# Mutational analysis of a minibinder against a Methylosinus HxlR-type protein

A phenylalanine projecting from a helix marks the centre of the binding site on the target, an HTH hxlR-type domain-containing protein from Methylosinus. Around its ring lies a largely nonpolar surface edged with charged residues, which a 66-residue minibinder covers with two helices.

Target sequence: MRKQRHVEYDECPIEGAMDIIGGKWKPSILFRLADGTKRFSELQRLLKTITQRTLTQQLRDLERDRMISRHVYAEVPPRVEYSLTERGRSLEPVLALLFRWGVDNVLAEKATEARQAPAPRRSADGQTSAGRSAKSRAAARPRAAKAER

Starting binder: SRAEELRALLARLRRIRAGLVKELFRLHDEYAATGLDPAIKAEMDRAIDRFNETFARMEAVIEALQ

In silico complex, binder last:
Amino acid sequence: MRKQRHVEYDECPIEGAMDIIGGKWKPSILFRLADGTKRFSELQRLLKTITQRTLTQQLRDLERDRMISRHVYAEVPPRVEYSLTERGRSLEPVLALLFRWGVDNVLAEKATEARQAPAPRRSADGQTSAGRSAKSRAAARPRAAKAER
Amino acid sequence: SRAEELRALLARLRRIRAGLVKELFRLHDEYAATGLDPAIKAEMDRAIDRFNETFARMEAVIEALQ
């Protein structure tokens, strides 16, 4: 019996859970797999900003901890797919509630802060701006203004 | 047989659960795109509730098959 596979009596069980699923990406990967088997490229697309190197490492960790299974199909190029194990599936109700908590306490708060922030001012390129003459041209854009989510 | 009936029920529950996950992610994308529309939030909450209910029913069926 490995010591690290059992939560110590003096350790909070949530700490043990975080040893397995902690970090930015692992809960998201697991919940994305809840509706079925996915290829590496599908997971990368769904997670949007994750790098290939990071996704590779996250999947290796989850496989080591027996939360997912990796399946390799011999074709050219080889096809690799991932699915939840029974251990991984047992976490789904917790992930669903964590998803709700994130919506209620993180997404909504960020949206409220964005609506309350002053609108960014756009510095006009080559237009009047400060009390000096001309000269200016394509000037600074508001850094906070990003178009897409 | 009873076991065959339970396996058929489990297969149906698994399909429902998978559909609810897909719906939840779709609703989340829509919620973000509509500026956090409360009607979509309510749909998300119902989908989460149904997901957890479905999961609990699946566990009960799995137990009954043992």
């Amino acid at each position: 019996m490995r010591k690290q596979r059992h939560v110590e009596y003096d350790e909070c069980p949530i700490e043990g859970a975080m040893d397995i699923i902690g970090g930015k990406w692992k809960p998201s990967i697991l919940f994305r797999l809840a509706d079925g088997t996915k290829r590496f490229s599908e997971l990368q697309r769904l997670l949007k900003t994750i790098t290939q190197r990071t996704l590779t490492q996250q999947l290796r960790d989850l496989e080591r901890d027996r939360m997912i299974s990796r399946h390799v199909y011999a074709e050219v190029p080889p096809r690799v797919e991932y699915s939840l194990t029974e251990r991984g599936r047992s976490l789904e109700p917790v992930l669903a509630l964590l998803f709700r908590w994130g919506v209620d306490n993180v997404l909504a708060e960020k949206a409220t802060e964005a609506r309350q922030a002053p609108a960014p001012r756009r510095s006009a390129d080559g237009q009047t701006s400060a009390g000096r003459s001309a000269k200016s041209r394509a000037a600074a854009r508001p850094r906070a203004a990003k178009a897409e989510r | 047989s009873r076991a065959e009936e339970l396996r058929a029920l489990l297969a149906r529950l698994r399909r429902i659960r998978a559909g609810l996950v897909k719906e939840l992610f779709r609703l989340h994308d829509e919620y973000a795109a509509t500026g956090l529309d409360p009607a979509i939030k309510a749909e998300m909450d119902r989908a989460i509730d149904r997901f957890n209910e479905t999961f609990a029913r699946m566990e009960a069926v799995i137990e009954a098959l043992q």

All structures and binding outcomes here are computed predictions, with no experimental measurements behind them.

In the starting model, that phenylalanine, target F99, meets L24, F25 and H28 of binder helix 1 and M44 of binder helix 2. Helix 1 also reaches target F31, R32, A34 and D35, while helix 2 follows the target from R89 to D104. The starting binder is the first lead. Each mutant is built on the current lead and replaces it only if predicted to bind better.

## 1. N52W

The N52W mutant is predicted to lose affinity for the target. In binder helix 2, N52 rests against target P93. Tryptophan keeps that contact, hydrogen bonds to the P93 backbone and reaches target L97. The added contacts do not explain the loss, although so large a ring may be awkward to accommodate.

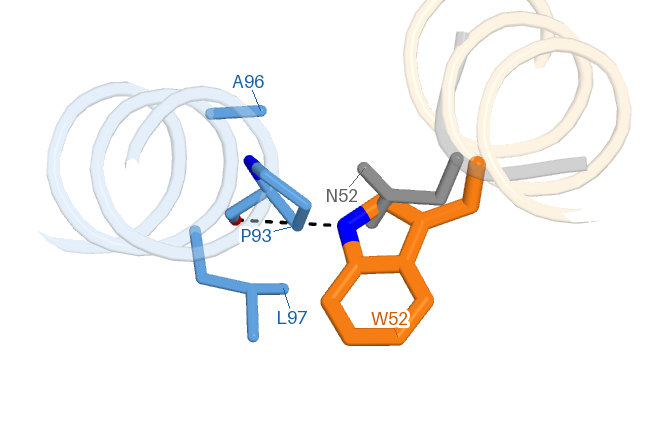
N52W near target P93, A96 and L97 (blue), with the old side chain in gray, the new one in orange and the old binder overlaid on the new pose. These views use one predicted model apiece and draw its polar contacts as dashes; the text goes by what most predictions agree on, which may be fewer bonds.

## 2. A18K and Y31L

The modelled effect of A18K with Y31L on binding is strongly negative. In helix 1 of the current lead, A18 touches target D35, and Y31 lies against target V103 and L107. The mutant cannot be placed reliably on the target. Crowding by lysine and loss of the aromatic ring are both plausible causes, but their effects cannot be separated.

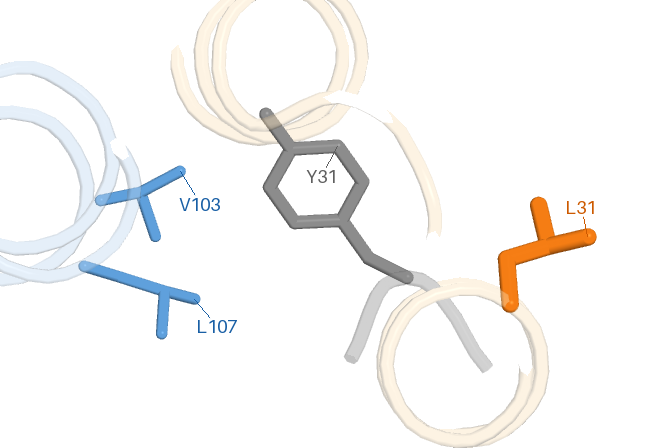
Y31L near target V103 and L107, with the mutant overlaid on the earlier pose.

## 3. M44I

Relative to the current lead, M44I gives an equivalent binder in the prediction. M44 in binder helix 2 contacts target F99 and V103, whereas the shorter, branched isoleucine only grazes F99. The methionine's reach therefore appears dispensable. The mutation is not carried forward.

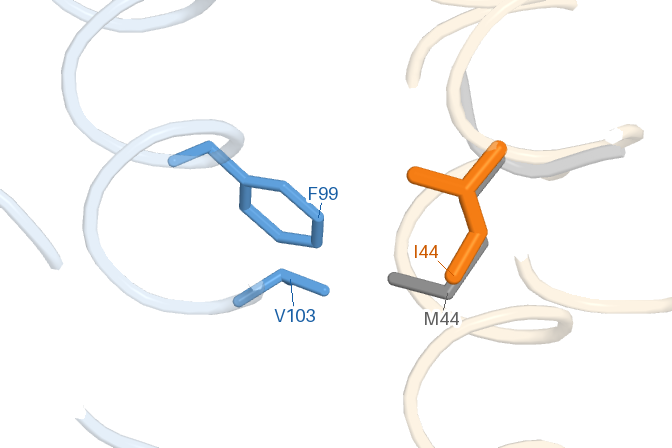
M44I beside target F99 and V103.

## 4. F25H

The F25H mutant is expected to lose affinity. F25 in binder helix 1 sits among target F31, R32 and F99, and with histidine the model finds no dependable binding arrangement. The smaller, more polar ring is probably a poor partner for the target's phenylalanines.

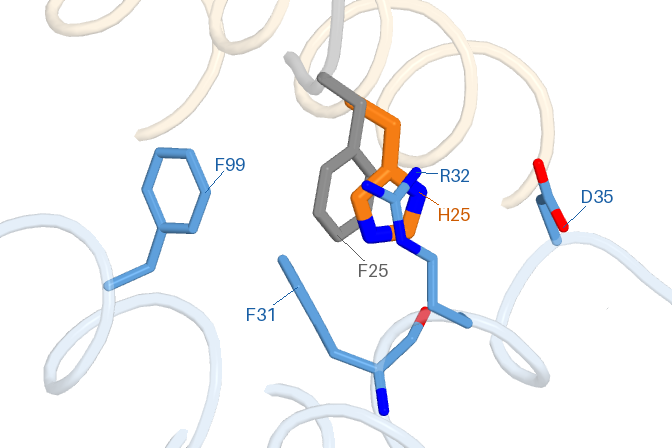
F25H with target F31, R32, D35 and F99.

## 5. F55E

The computed effect of F55E on binding is negative. F55 in binder helix 2 covers target R89, S90, E92 and P93, of which glutamate retains only P93. Binder R17 also loses its packing and salt bridge with target E92, and binder D45 its backbone hydrogen bond with target R100. Removing a broad ring and placing a negative charge near E92 may both contribute.

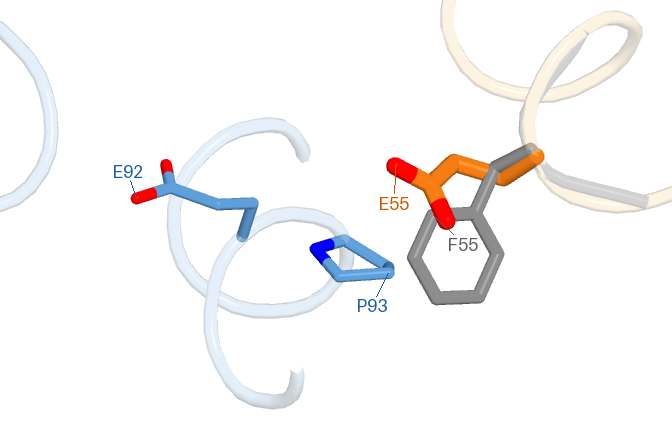
F55E near target E92 and P93, with the old binder overlaid on the new pose.

## 6. N52Y

Compared with the current lead, N52Y is predicted to bind about equally well. Like tryptophan, tyrosine keeps the contact with target P93, hydrogen bonds to its backbone and reaches L97. Other contacts shift: binder V21 gains target F31, for example, while binder F55 loses target S90. The gains and losses may cancel, and the starting binder remains the lead.

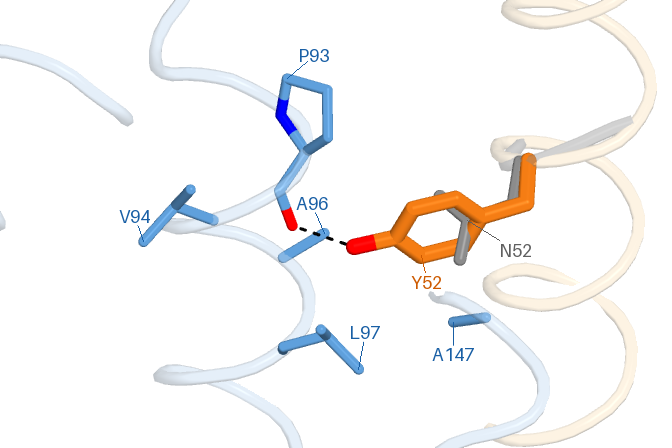
N52Y near target P93, V94, A96 and L97, with the old binder overlaid on the new pose.

## 7. D45Q

The D45Q mutant loses predicted affinity. D45 in binder helix 2 forms a salt bridge and a backbone hydrogen bond with target R100, while lying near the like charge of target D104. The glutamine mutant has no well-defined placement, suggesting that attraction to R100 is worth more than relief from repulsion by D104.

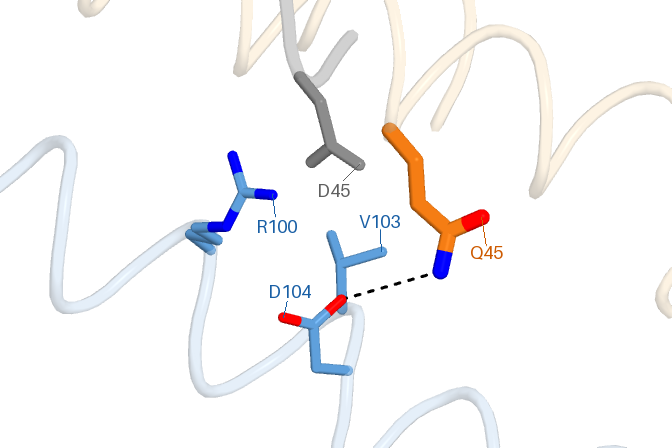
D45Q with target R100, V103 and D104.

## 8. L24I

The predicted effect of L24I on binding is positive. At this position in binder helix 1, leucine and isoleucine both contact target F31 and F99, and the only change elsewhere is that binder M44 leaves F99. The contacts do not account for the gain, though branching nearer the backbone may fit the surface better. L24I enters the current lead.

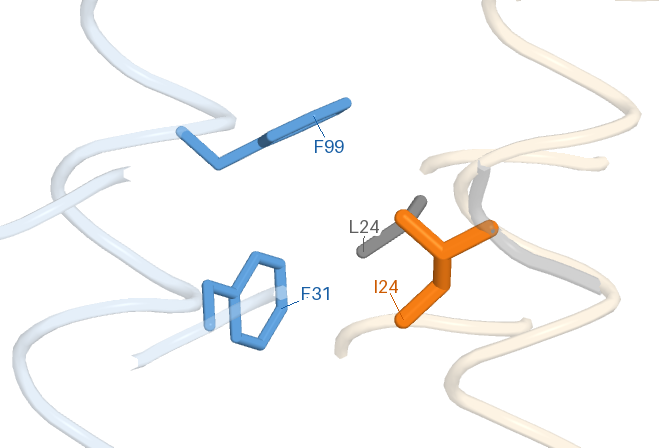
L24I beside target F31 and F99.

## 9. K41N

Relative to the current lead, K41N gives a poorer binder in the model. K41 in binder helix 2 lies against target V103 and forms a salt bridge with D104, despite the positive R100 nearby. Asparagine offers only a hydrogen bond to D104. Lysine's charge and long aliphatic stem probably both help here.

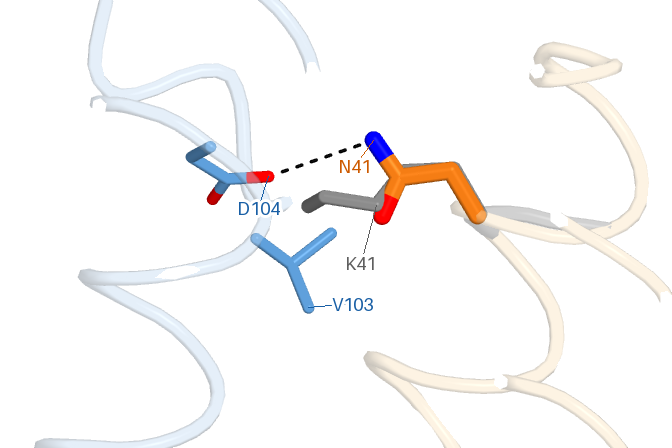
K41N near target V103 and D104, with the old binder overlaid on the new pose.

## 10. N52L

The N52L mutant is predicted to gain affinity. Leucine spans target P93 and L97, although binder I48 loses contact with target A96 and binder F51 with target F31. Tryptophan and tyrosine also reach L97 without improving the earlier lead, so this nonpolar patch seems to prefer a compact aliphatic group. N52L is carried forward with L24I.

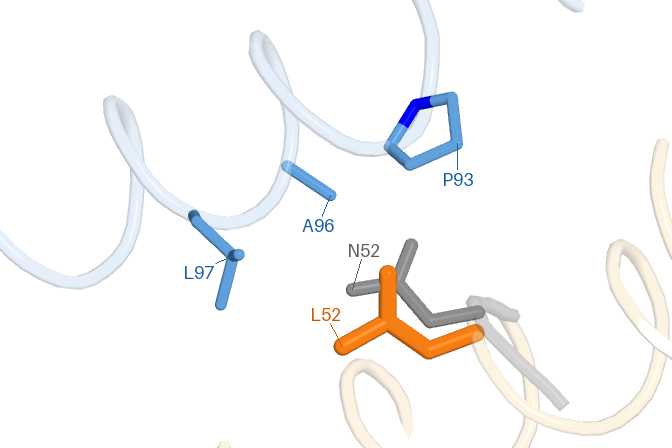
N52L with target P93, A96 and L97.

## 11. A3T and A32K

Together, A3T and A32K have a positive effect on computed binding. Both lie in binder helix 1, where neither alanine makes a persistent contact with the target. T3 makes none either, and K32 only brushes target L107. So faint a contact explains little, and neither mutation can be credited alone. Both join the current lead.

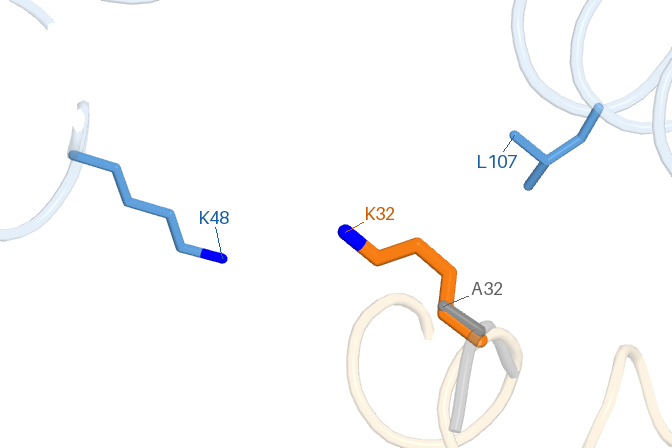
A32K with target K48 and L107.

## 12. F55N

Against the current lead, F55N is predicted to make a poorer binder. Asparagine keeps target P93 but gives up R89, S90 and E92, while binder F51 regains target F31. Because a neutral replacement suffers as glutamate does, loss of the broad nonpolar ring is the likely common cause.

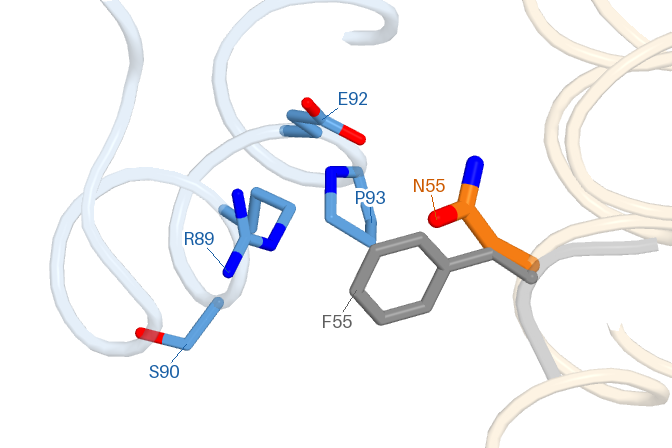
F55N with target R89, S90, E92 and P93.

## 13. K32L

The K32L mutant is expected to keep roughly the affinity of the current lead. Leucine settles against target L107, which binder K32 only skims. Closer nonpolar contact at this edge of the site apparently adds little, and the lead retains lysine.

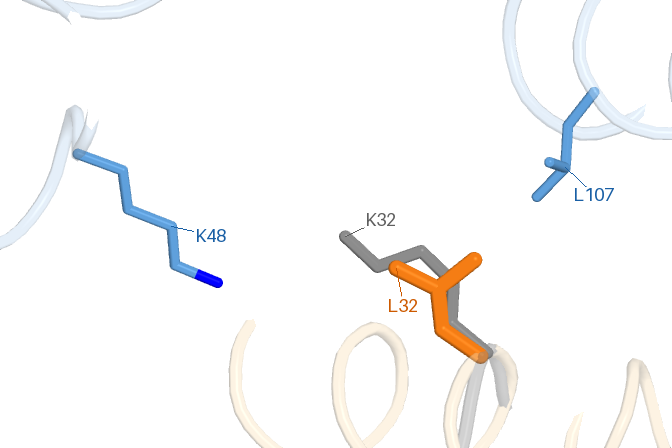
K32L with target K48 and L107.

## 14. F25D

The modelled effect of F25D on binding is strongly negative. Aspartate forms a salt bridge with target R32 but loses the ring's packing against F31, R32 and F99. Neither the ion pair nor closer contact between binder K32 and target L107 compensates, probably because a carboxylate is costly to desolvate beside aromatic residues.

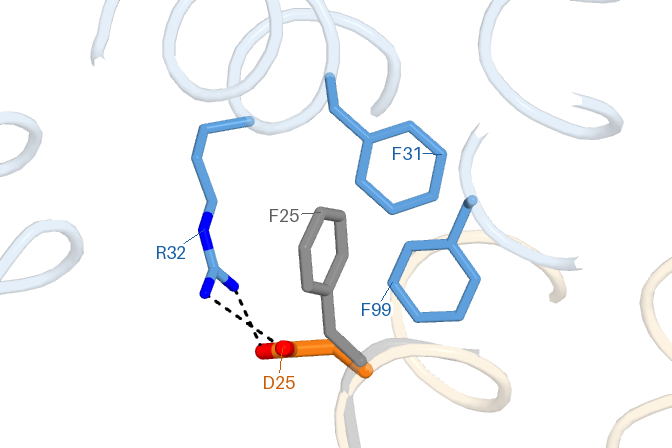
F25D with target F31, R32 and F99.

## 15. V21Y

Relative to the current lead, V21Y is predicted to give a much poorer binder. V21 in binder helix 1 fits against target A34 and D35. Tyrosine keeps those contacts, extends to target F31 and R32, and hydrogen bonds to their backbones. The contacts alone do not explain the large loss, but the ring may crowd a space suited to valine.

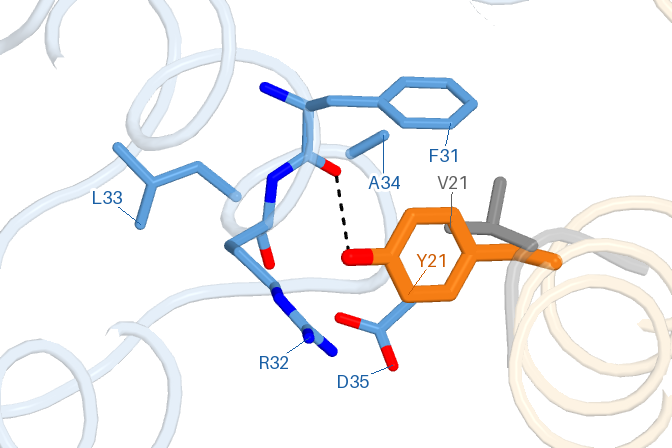
V21Y with target F31, R32, L33, A34 and D35.

## 16. R14D

The R14D mutant gains predicted affinity. R14 in binder helix 1 has no lasting contact with the target, whereas aspartate forms a salt bridge with target R89. The charge reversal probably helps by supplying a partner for R89, which also lies near the positive binder R17. R14D is added to the current lead.

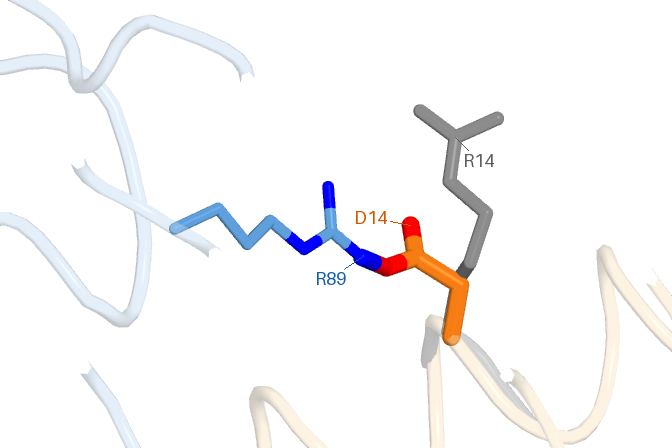
R14D beside target R89.

## 17. F25M

The computed effect of F25M on binding is negative. Methionine preserves the contacts with target F31, R32 and F99, and binder M44 regains F99, so missing contacts are not the explanation. A flexible chain may simply match these flat target side chains less well than a rigid aromatic ring does.

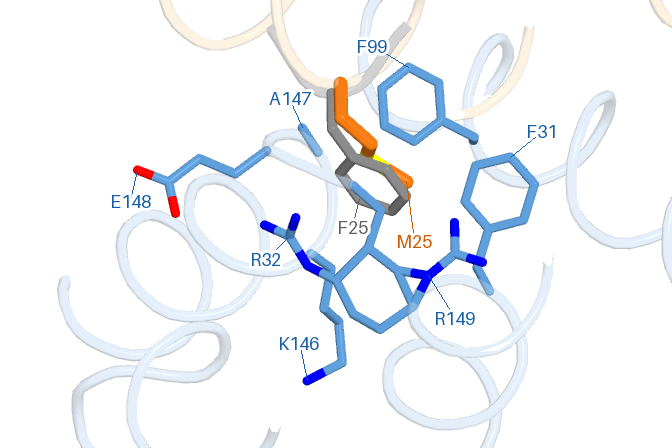
F25M with target residues including F31, R32 and F99.

## 18. F25P

Compared with the current lead, F25P makes a far poorer binder in the prediction. Proline touches target F31 but no longer reaches R32 or F99. It also lacks the backbone amide hydrogen needed for regular helical bonding, so distortion of binder helix 1 may compound the lost packing.

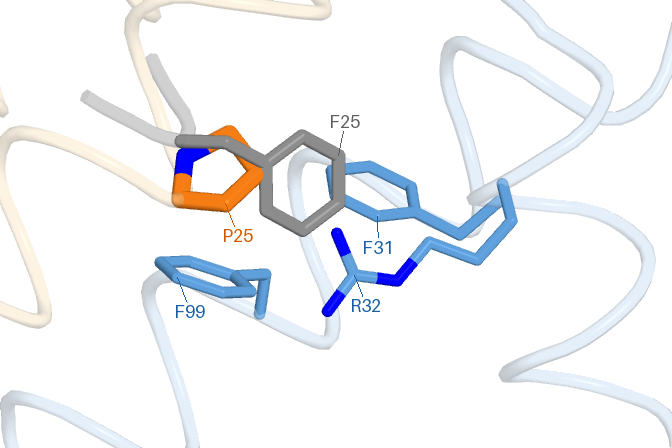
F25P with target F31, R32 and F99.

## 19. F51L

The F51L mutant is predicted to lose affinity. F51 in binder helix 2 lies against target E92 and A96, while leucine scarcely reaches A96. Binder R17 gains packing against E92, but binder F55 loses target R89. The smaller side chain probably leaves this part of the interface underfilled, and the lead keeps F51.

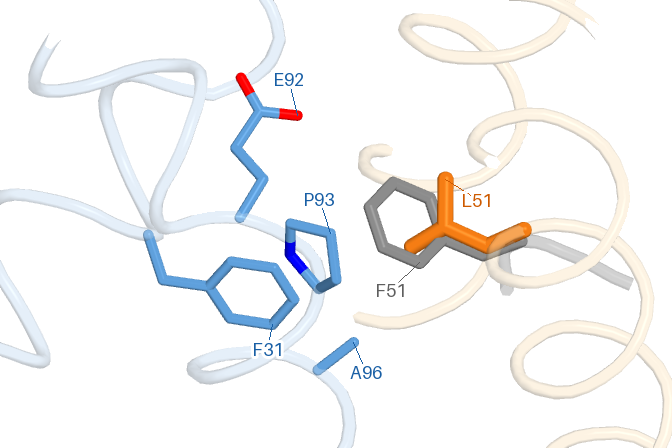
F51L with target F31, E92, P93 and A96.

## Final design and interface requirements

The best design overall carries A3T, R14D, L24I, A32K and N52L, and is predicted to bind far better than the starting binder.

Final binder: SRTEELRALLARLDRIRAGLVKEIFRLHDEYKATGLDPAIKAEMDRAIDRFLETFARMEAVIEALQ

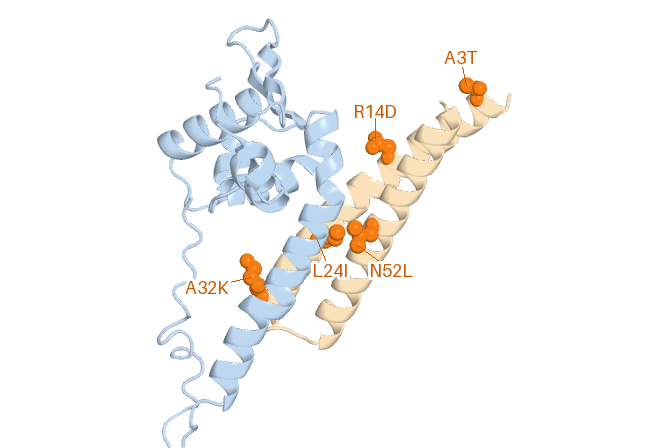
The final complex, with the target in pale blue, the binder in pale orange and the side chains that differ from the start as orange spheres.

The predictions favor a nonpolar interface built around phenylalanines: binder F25 against target F31, R32 and F99, binder F51 against target E92 and A96, and binder F55 over the target stretch from R89 to P93. Beside these rings they favor compact aliphatic side chains, with binder V21 at target A34 and D35, binder I24 at target F99, and binder L52 across target P93 and L97. At the rim they favor complementary charges, pairing binder D14 with target R89, binder K41 with target D104, and binder D45 with target R100. Binder positions 32 and 44 appear more tolerant.

The predictions argue against polar, flexible or helix-breaking residues at binder position 25, polar residues at 55, a smaller side chain at 51, and neutral amides at 41 or 45. They also disfavor tyrosine at 21, tryptophan at 52, and the combination of A18K and Y31L. On this surface, matching the size, shape and charge of each site appears to serve modelled binding better than adding contacts with a larger side chain.